The target was a putative helicase from Micrococcaceae, possibly a single domain of it.

Target sequence: MMVRNALFRRVELFADERDRILGELDEVSGWDADAWADAMDDYFDAYDDIYTDAEARSPKLVQIDDNVREHPGIWKVQQTFADPEDNFDWGIRAEVDLAASDDAGYPVLKILSVGEF

Starting nanobody (VHH) sequence: QVQLVETGGGLVQPGGSLKLSCAASGSIFNIIVMGWYRQAPGKQRELVATMNKVGAIFSEDSVKGRFTISRDNAKNTVYLQMNSLKPEDTAVYYCNAKQRLGKVQEYWGQGTQVTVSS

This is the structural model for those sequences.
Amino acid sequence: MMVRNALFRRVELFADERDRILGELDEVSGWDADAWADAMDDYFDAYDDIYTDAEARSPKLVQIDDNVREHPGIWKVQQTFADPEDNFDWGIRAEVDLAASDDAGYPVLKILSVGEF
Amino acid sequence: QVQLVETGGGLVQPGGSLKLSCAASGSIFNIIVMGWYRQAPGKQRELVATMNKVGAIFSEDSVKGRFTISRDNAKNTVYLQMNSLKPEDTAVYYCNAKQRLGKVQEYWGQGTQVTVSS
Repeated sequence: MMVRNALFRRVELFADERDRILGELDEVSGWDADAWADAMDDYFDAYDDIYTDAEARSPKLVQIDDNVREHPGIWKVQQTFADPEDNFDWGIRAEVDLAASDDAGYPVLKILSVGEF
Repeated sequence: QVQLVETGGGLVQPGGSLKLSCAASGSIFNIIVMGWYRQAPGKQRELVATMNKVGAIFSEDSVKGRFTISRDNAKNTVYLQMNSLKPEDTAVYYCNAKQRLGKVQEYWGQGTQVTVSS
């Protein structure tokens, strides 16, 4: 699933603290390297780790609202982070622009927030 | 202080079903995650399934496909639908909740016995 992979790639980059790479992916939506770095600082102040193993990749940690009747041309998506305390209170909220994604041939994400739910 | 009250445990034959319920009450502010753990005699308490505020589910492989967690956030209630029960599922099932009030506070229920007779 292309959307789930796009979200989890950002989790992997977040775990490796690759704020510059994440910024290059998301600066168009206002999530530049500094925004990602700020989110990393806040997350790692609260938690010692972010998991990227098979359980962290579970599709049940991703919610996709594909109700285009309620939000035309848009999927609303969320990726929950797997943290060491099992609080599951942090994640990525984003939108998938369906027309732009069709044109690009890959999911075009607009990051809305990275933080506490 | 939050109180968790479990219901729905009991004795069931292999292949049977039970639905557990857990309602939270008391000083509720911001419940971030609710779920279920279980402890069989002589074993460590283990995670069964949890669900966060946005509906994300974390569950152990051994119960995937057989157990379904759900929440009614308006009632501060979590449910566990257990299908295709096996003798290995025999345990005390504990409700767990965490809420954020500055720090994360963790709460446990008293537990409800589930017995699957072979």

All structures and binding effects described here were predicted by a computational model, and none was measured.

The first design carried Ile57→Asp in the binder's CDR2 (residues are numbered sequentially along each chain). Ile57 had packed against the target's helical Lys60 and shared a backbone-to-backbone hydrogen bond with it. The mutation was predicted to impair binding, and the starting sequence remained the parent. The model could not place the variant reliably. An aspartate might be expected to pair with a lysine, but in this background any such attraction apparently did not make up for the loss of isoleucine.

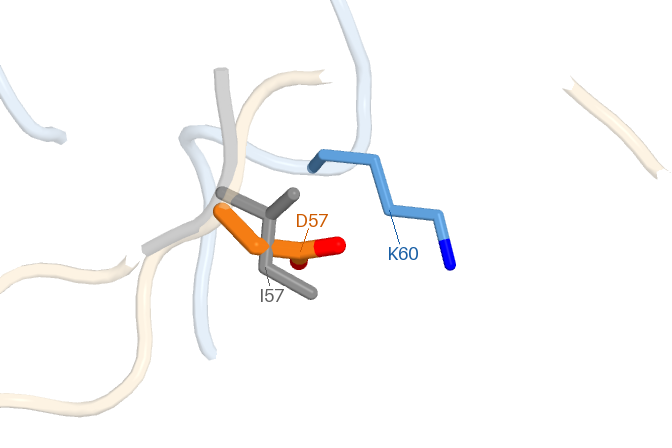
Ile57→Asp beside target Lys60, with the old side chain in gray, the new one in orange and the target's residues in blue. Dashes in these pictures mark polar contacts in a single prediction; a bond that most other predictions lack is treated as absent in the text.

Lys98→Arg changed a CDR3 residue that hydrogen-bonded to the target's Asn87 and to the backbone of Glu85, both in an acidic loop. The predicted effect was strongly negative, with no dependable binding pose. Arginine keeps the positive charge, so the difficulty may have lain in fitting its larger, flat guanidinium group into this parent's interface.

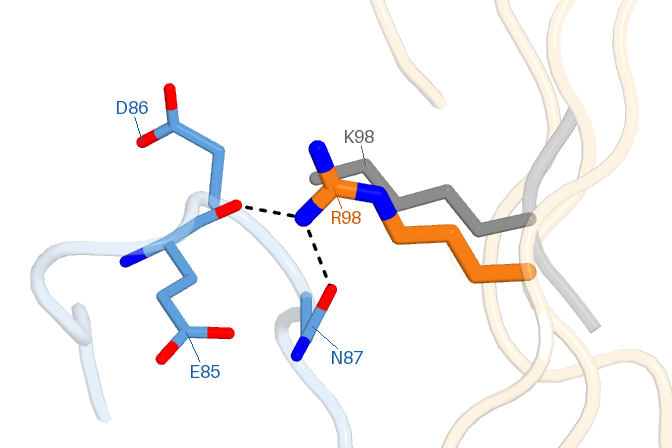
Lys98→Arg with target Glu85, Asp86 and Asn87.

Ile57→Leu/Phe58→Tyr altered neighboring CDR2 residues, the first lying against target Lys60 and the second against target Glu55 and Phe88. By the model, this design was far less likely to bind, and its position on the target was uncertain. Both mutations are conservative, but leucine branches differently from isoleucine, and tyrosine adds a hydroxyl that is costly to bury without a partner. Either could have been responsible.

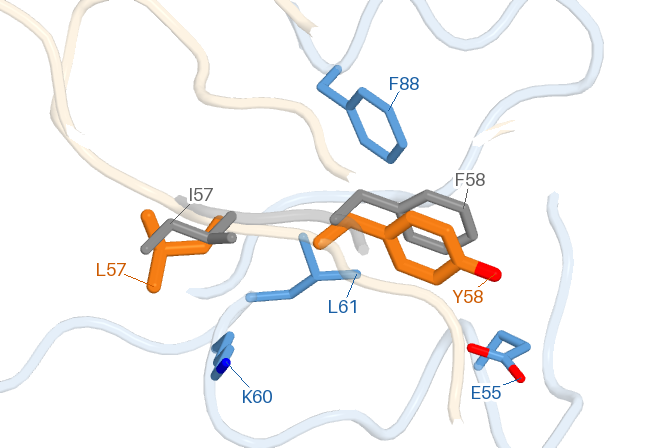
Ile57→Leu/Phe58→Tyr near target Glu55, Lys60, Leu61 and Phe88.

In Val33→Ser/Val54→Leu, the CDR1 valine had rested on the target's Asn87, and the CDR2 valine on its Gln78 and Phe117. The pair was predicted to bind much more weakly than the parent. No convincing complex emerged. Serine may have removed useful nonpolar surface at position 33, or leucine may have crowded position 54, but the two effects could not be separated.

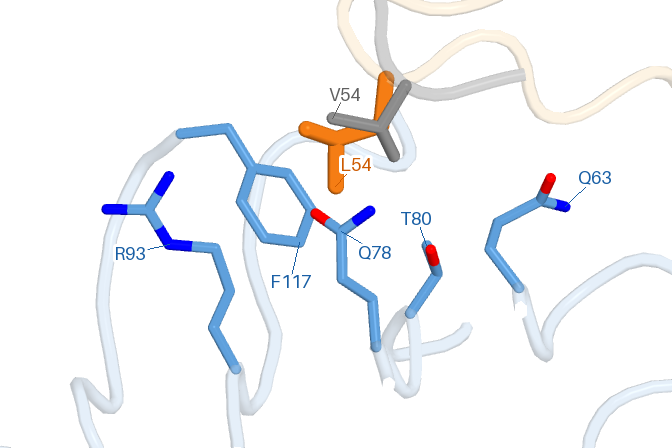
Val54→Leu among target Gln63, Gln78, Thr80, Arg93 and Phe117.

Val54→Tyr/Phe58→Ile put an aromatic ring in place of the valine that touched target Gln78 and Phe117, and removed the ring that met target Glu55 and Phe88. This was expected to reduce affinity sharply, and the model did not settle on a pose. Tyrosine may have been too large for the space beside the target's strands, while isoleucine, which branches close to the backbone, may have been the wrong shape for position 58.

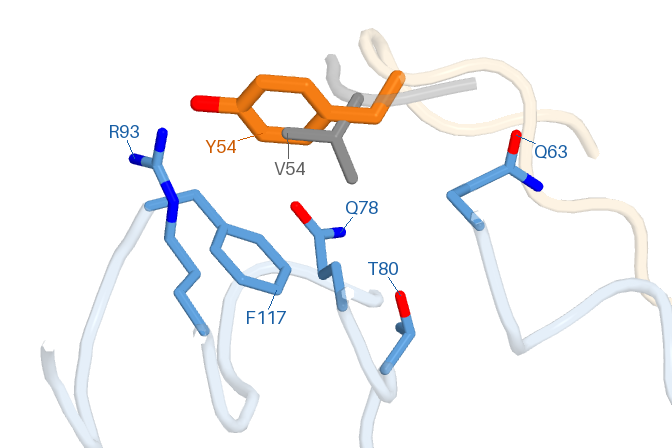
Val54→Tyr with target Gln63, Gln78, Thr80, Arg93 and Phe117.

The next design was Gly55→Leu/Phe58→Tyr. The binder's Gly55, in CDR2, had only grazed target Gln63, while Phe58 lay against target Glu55 and Phe88. Predicted binding fell steeply, leaving no trustworthy structure to inspect. Glycine permits backbone turns that leucine adopts poorly, so CDR2 may have been distorted. Tyr58 was also suspect, having now appeared in two unfavorable combinations, though never alone.

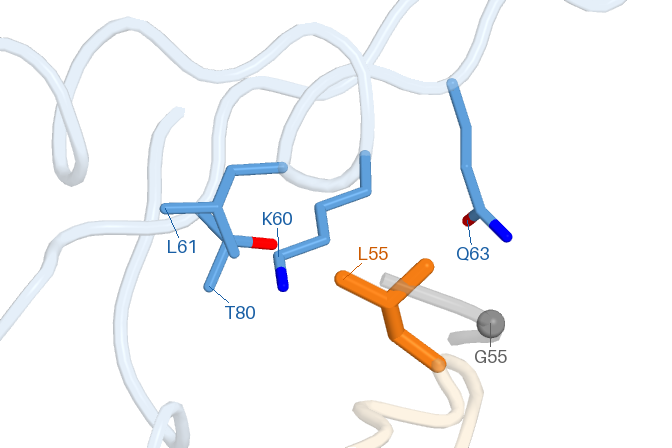
Gly55→Leu near target Lys60, Leu61, Gln63 and Thr80.

Lys53→Ile replaced a CDR2 residue that hydrogen-bonded to the backbone of Phe117, the last residue of the target chain. The mutation was predicted to impair binding severely, and the variant could not be placed with confidence. A short hydrocarbon side chain has neither lysine's reach nor its ability to donate hydrogen bonds, which probably mattered at this polar attachment point.

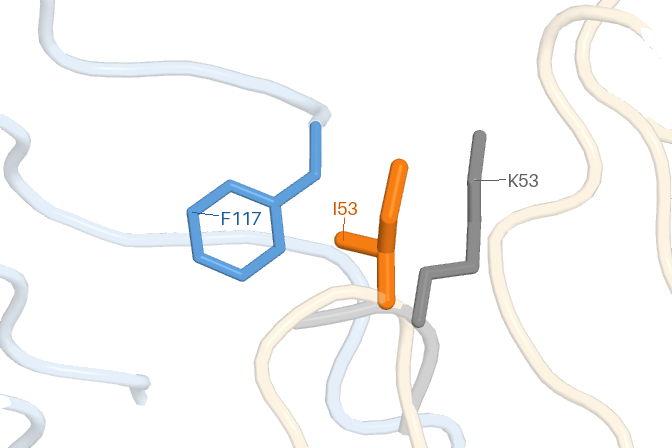
Lys53→Ile beside target Phe117.

Val33→Leu enlarged the CDR1 side chain that sat against target Asn87. The predicted effect was positive, and this design became the parent. Leu33 now packed against the target's Phe88, and in CDR3 the binder's Arg100 gained a hydrogen bond to target Tyr47. The longer side chain plausibly reached a better nonpolar partner in the phenyl ring, and the distant change suggested that the binder had also settled a little differently.

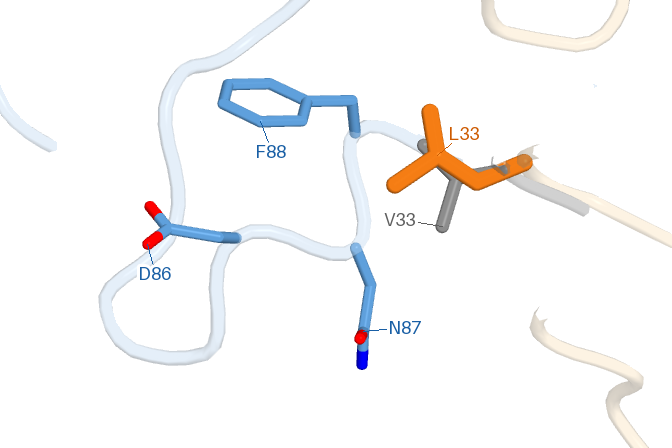
Val33→Leu with target Asp86, Asn87 and Phe88.

Ile57→Asp/Lys98→Arg combined two earlier mutations on the Leu33 parent. Here Ile57 still had its packing and backbone hydrogen bond with target Lys60, and Lys98 bonded to target Asn87 and the backbones of Glu85 and Asp86. The design was predicted to bind more tightly, and both mutations were carried forward. Arg98 kept the lysine's partners, Asp57 made only marginal contact with Lys60, and Leu33 lost its packing on Phe88. These contacts did not explain the gain, and neither mutation could be credited alone. Each had been unfavorable by itself in the starting sequence, so their effects seemed to depend on Leu33, on each other, or on both.

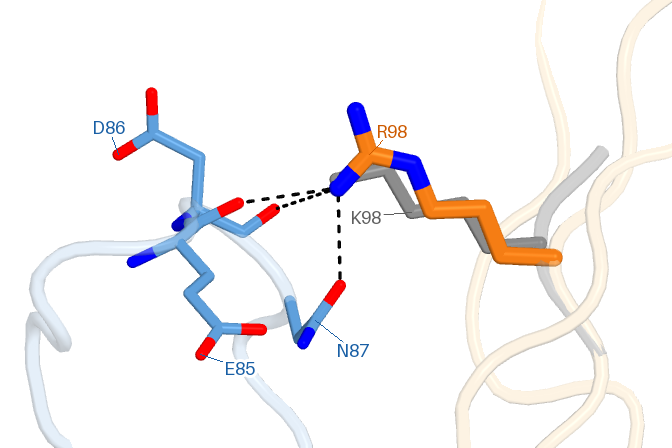
Lys98→Arg against target Glu85, Asp86 and Asn87.

Arg100→Met was made in CDR3, where the arginine formed a salt bridge with target Asp89 and a hydrogen bond with Tyr47. The model judged the variant far less likely to bind and offered no reliable pose. Methionine is long and flexible but uncharged, so the result suggested that the position needed arginine's polar, positive tip.

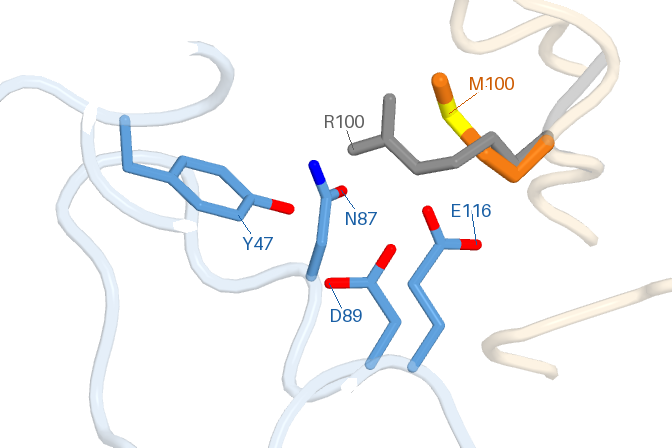
Arg100→Met, with the variant laid onto the parent's pose, near target Tyr47, Asn87, Asp89 and Glu116.

Arg100→Tyr tried an aromatic residue at the same link to target Asp89 and Tyr47. It was expected to reduce affinity greatly. The binder adopted a different pose, in which Tyr100 lay against target Asp86 and Phe88. Tyrosine can form hydrogen bonds but not a salt bridge, so both replacements pointed to the charge pairing with Asp89 as an anchor for the parent's orientation.

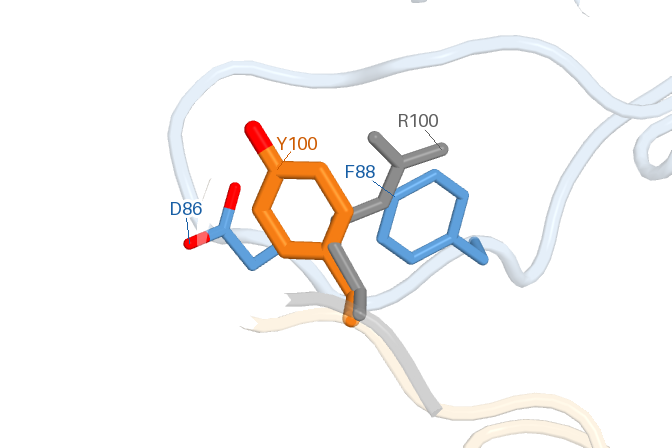
Arg100→Tyr, with the parent laid onto the new pose, beside target Asp86 and Phe88.

Ala56→Thr modified a CDR2 residue whose methyl group touched Leu61 in the target's helix. The variant was predicted to bind much more weakly, and the parent was kept. Its placement was too uncertain to read contacts from. Threonine adds a branch and a hydroxyl right next to the backbone, probably more than this close approach to a leucine could accommodate.

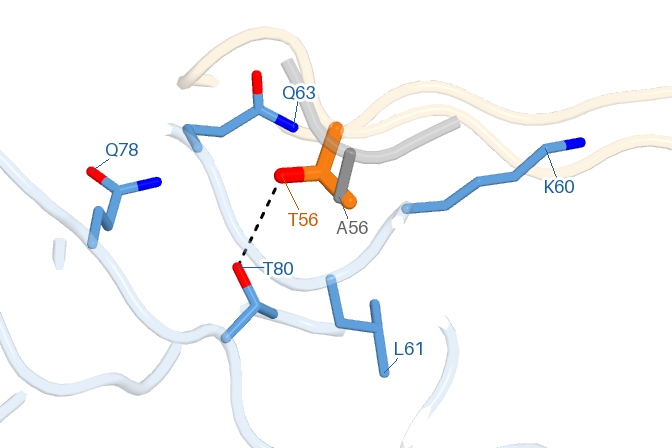
Ala56→Thr among target Lys60, Leu61, Gln63, Gln78 and Thr80.

Ile32→Arg introduced a positive charge in CDR1, where isoleucine packed on target Asn87 and Asp89. The effect on predicted binding was large and negative, and no well-defined complex formed. Despite the nearby acid, the position seemed to call for compact nonpolar packing. A new arginine might also have competed with the binder's Arg100 for Asp89.

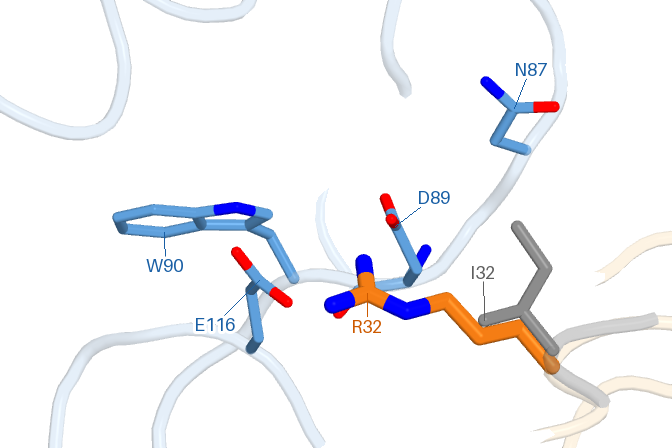
Ile32→Arg, with the variant laid onto the parent's pose, near target Asn87, Asp89, Trp90 and Glu116.

Phe58→Leu made a CDR2 side chain smaller while keeping it hydrophobic. In the current parent, Phe58 lay against the target's Leu61 and Phe88. The mutation was predicted to improve binding, and the design took over as the parent. Leu58 touched the same residues, so the contacts alone did not account for the difference. Leucine may simply have fitted this nonpolar patch more easily than a rigid ring. The earlier isoleucine at this position was no fair comparison, because it had come with Val54→Tyr and on another parent.

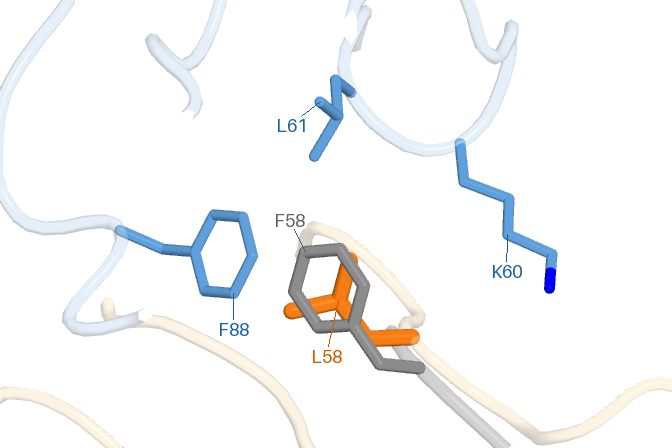
Phe58→Leu with target Lys60, Leu61 and Phe88.

Arg98→Tyr replaced the CDR3 residue that hydrogen-bonded to target Asn87 and the backbones of Glu85 and Asp86. By the model, binding became far less likely, with no credible pose. Lysine and arginine had each served here in a suitable background, and both offer a flexible, positive hydrogen-bond donor to an acidic loop. Tyrosine's neutral ring and lone hydroxyl probably could not do the same job.

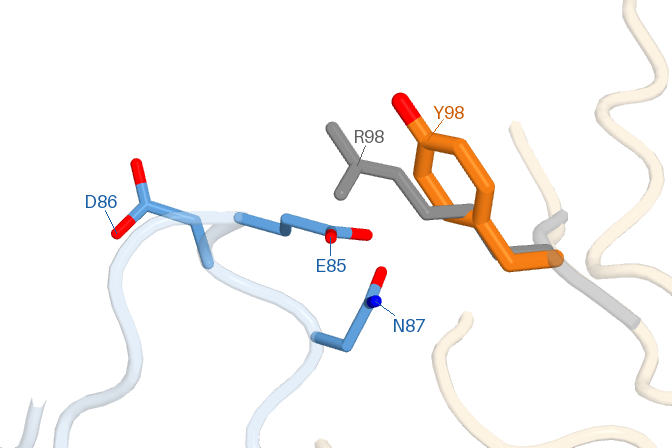
Arg98→Tyr, with the variant laid onto the parent's pose, beside target Glu85, Asp86 and Asn87.

Ile32→Lys/Val54→Met lengthened two side chains, one in CDR1 that packed on target Asn87 and Asp89, and one in CDR2 that packed on Gln78 and Phe117. The combination was predicted to impair binding substantially. Lys32 stayed against Asp89 and formed a salt bridge with target Glu116, but no longer packed on Asn87. Met54 kept the valine's partners, while the binder's Lys53 lost both its hydrogen bond and its packing with Phe117. The new salt bridge seemed a poor trade for those contacts, though either mutation could have dislodged Lys53.

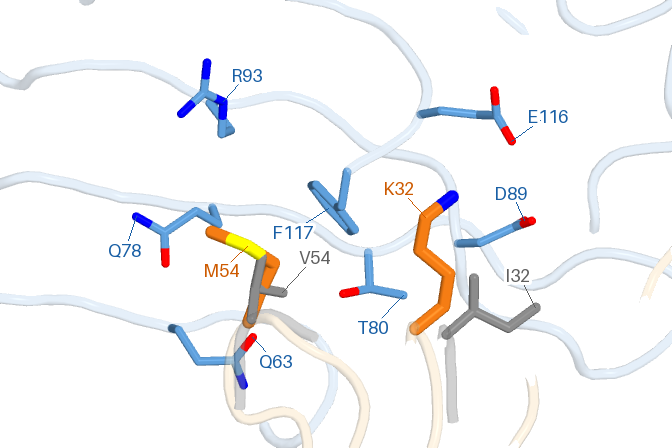
Ile32→Lys/Val54→Met with target Gln63, Gln78, Thr80, Asp89, Arg93, Glu116 and Phe117.

Asp57→Ser removed the charge from a CDR2 residue that only brushed target Lys60. The predicted effect was essentially neutral, and the parent retained Asp57. Ser57 restored the backbone-to-backbone hydrogen bond with Lys60, and the binder's Ala56 picked up packing on target Thr80, but Lys53 lost its packing on Phe117. These changes may have offset one another. The result suggested that this parent did not depend on a negative charge at position 57.

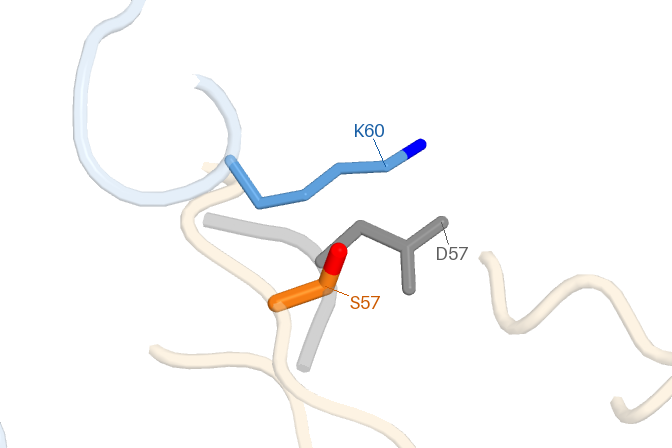
Asp57→Ser beside target Lys60.

Asn52→Arg changed a CDR2 residue that hydrogen-bonded to target Thr80 and the backbone of Phe88, and also packed against Phe88. The design was predicted to bind far more weakly, and the model could not position it reliably. Asparagine's short amide can both donate and accept hydrogen bonds, and it bridged a target strand and loop. Arginine was probably too long for that space, and its side chain can only donate.

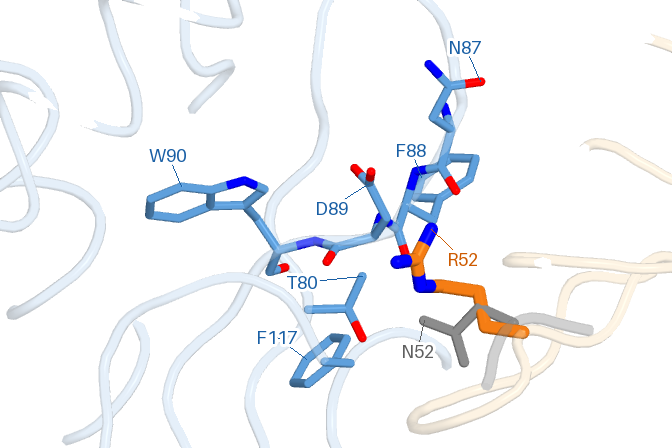
Asn52→Arg, with the variant laid onto the parent's pose, among target Thr80, Asn87, Phe88, Asp89, Trp90 and Phe117.

The best design overall was Val33→Leu/Ile57→Asp/Phe58→Leu/Lys98→Arg. It was predicted to bind far more tightly than the starting nanobody, with a confidently modelled interface.

Final sequence: QVQLVETGGGLVQPGGSLKLSCAASGSIFNIILMGWYRQAPGKQRELVATMNKVGADLSEDSVKGRFTISRDNAKNTVYLQMNSLKPEDTAVYYCNARQRLGKVQEYWGQGTQVTVSS

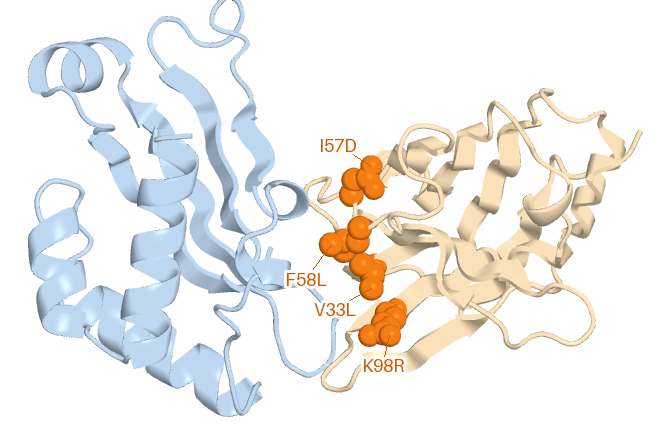
The whole final complex, with the target in pale blue, the binder in pale orange and the side chains that differ from the start as orange spheres.

On this target, the predictions favored a binder whose CDR3 met the acidic loop from Glu85 to Asp89 with positive hydrogen-bond donors. Arg98 held target Asn87 and the backbones of Glu85 and Asp86, while Arg100 held Asp89 and Tyr47. In CDR2, they favored the short amide of Asn52 between target Thr80 and Phe88, and Lys53 reaching Phe117. Around these polar anchors, modest aliphatic side chains fared best: Ile32 on target Asn87 and Asp89, Val54 on Gln78 and Phe117, Ala56 on Leu61, and Leu58 on Leu61 and Phe88. Leucine was also preferred to valine at binder position 33, although its contact with Phe88 did not persist.

Near target Lys60, the final binder accepted either aspartate or serine at position 57, and made contact through the backbone of Ser59 and through framework Lys64, whose like charge was an untested liability. The predictions argued against removing the charge at binder positions 53, 98 or 100, adding one at 32, or enlarging 52 or 56. Larger residues at 54 and 55 and tyrosine at 58 also looked unfavorable, but were seen only alongside other mutations. Such preferences could shift with the parent, as Asp57 and Arg98 showed by being disfavored separately at the start and favored together once Leu33 was present.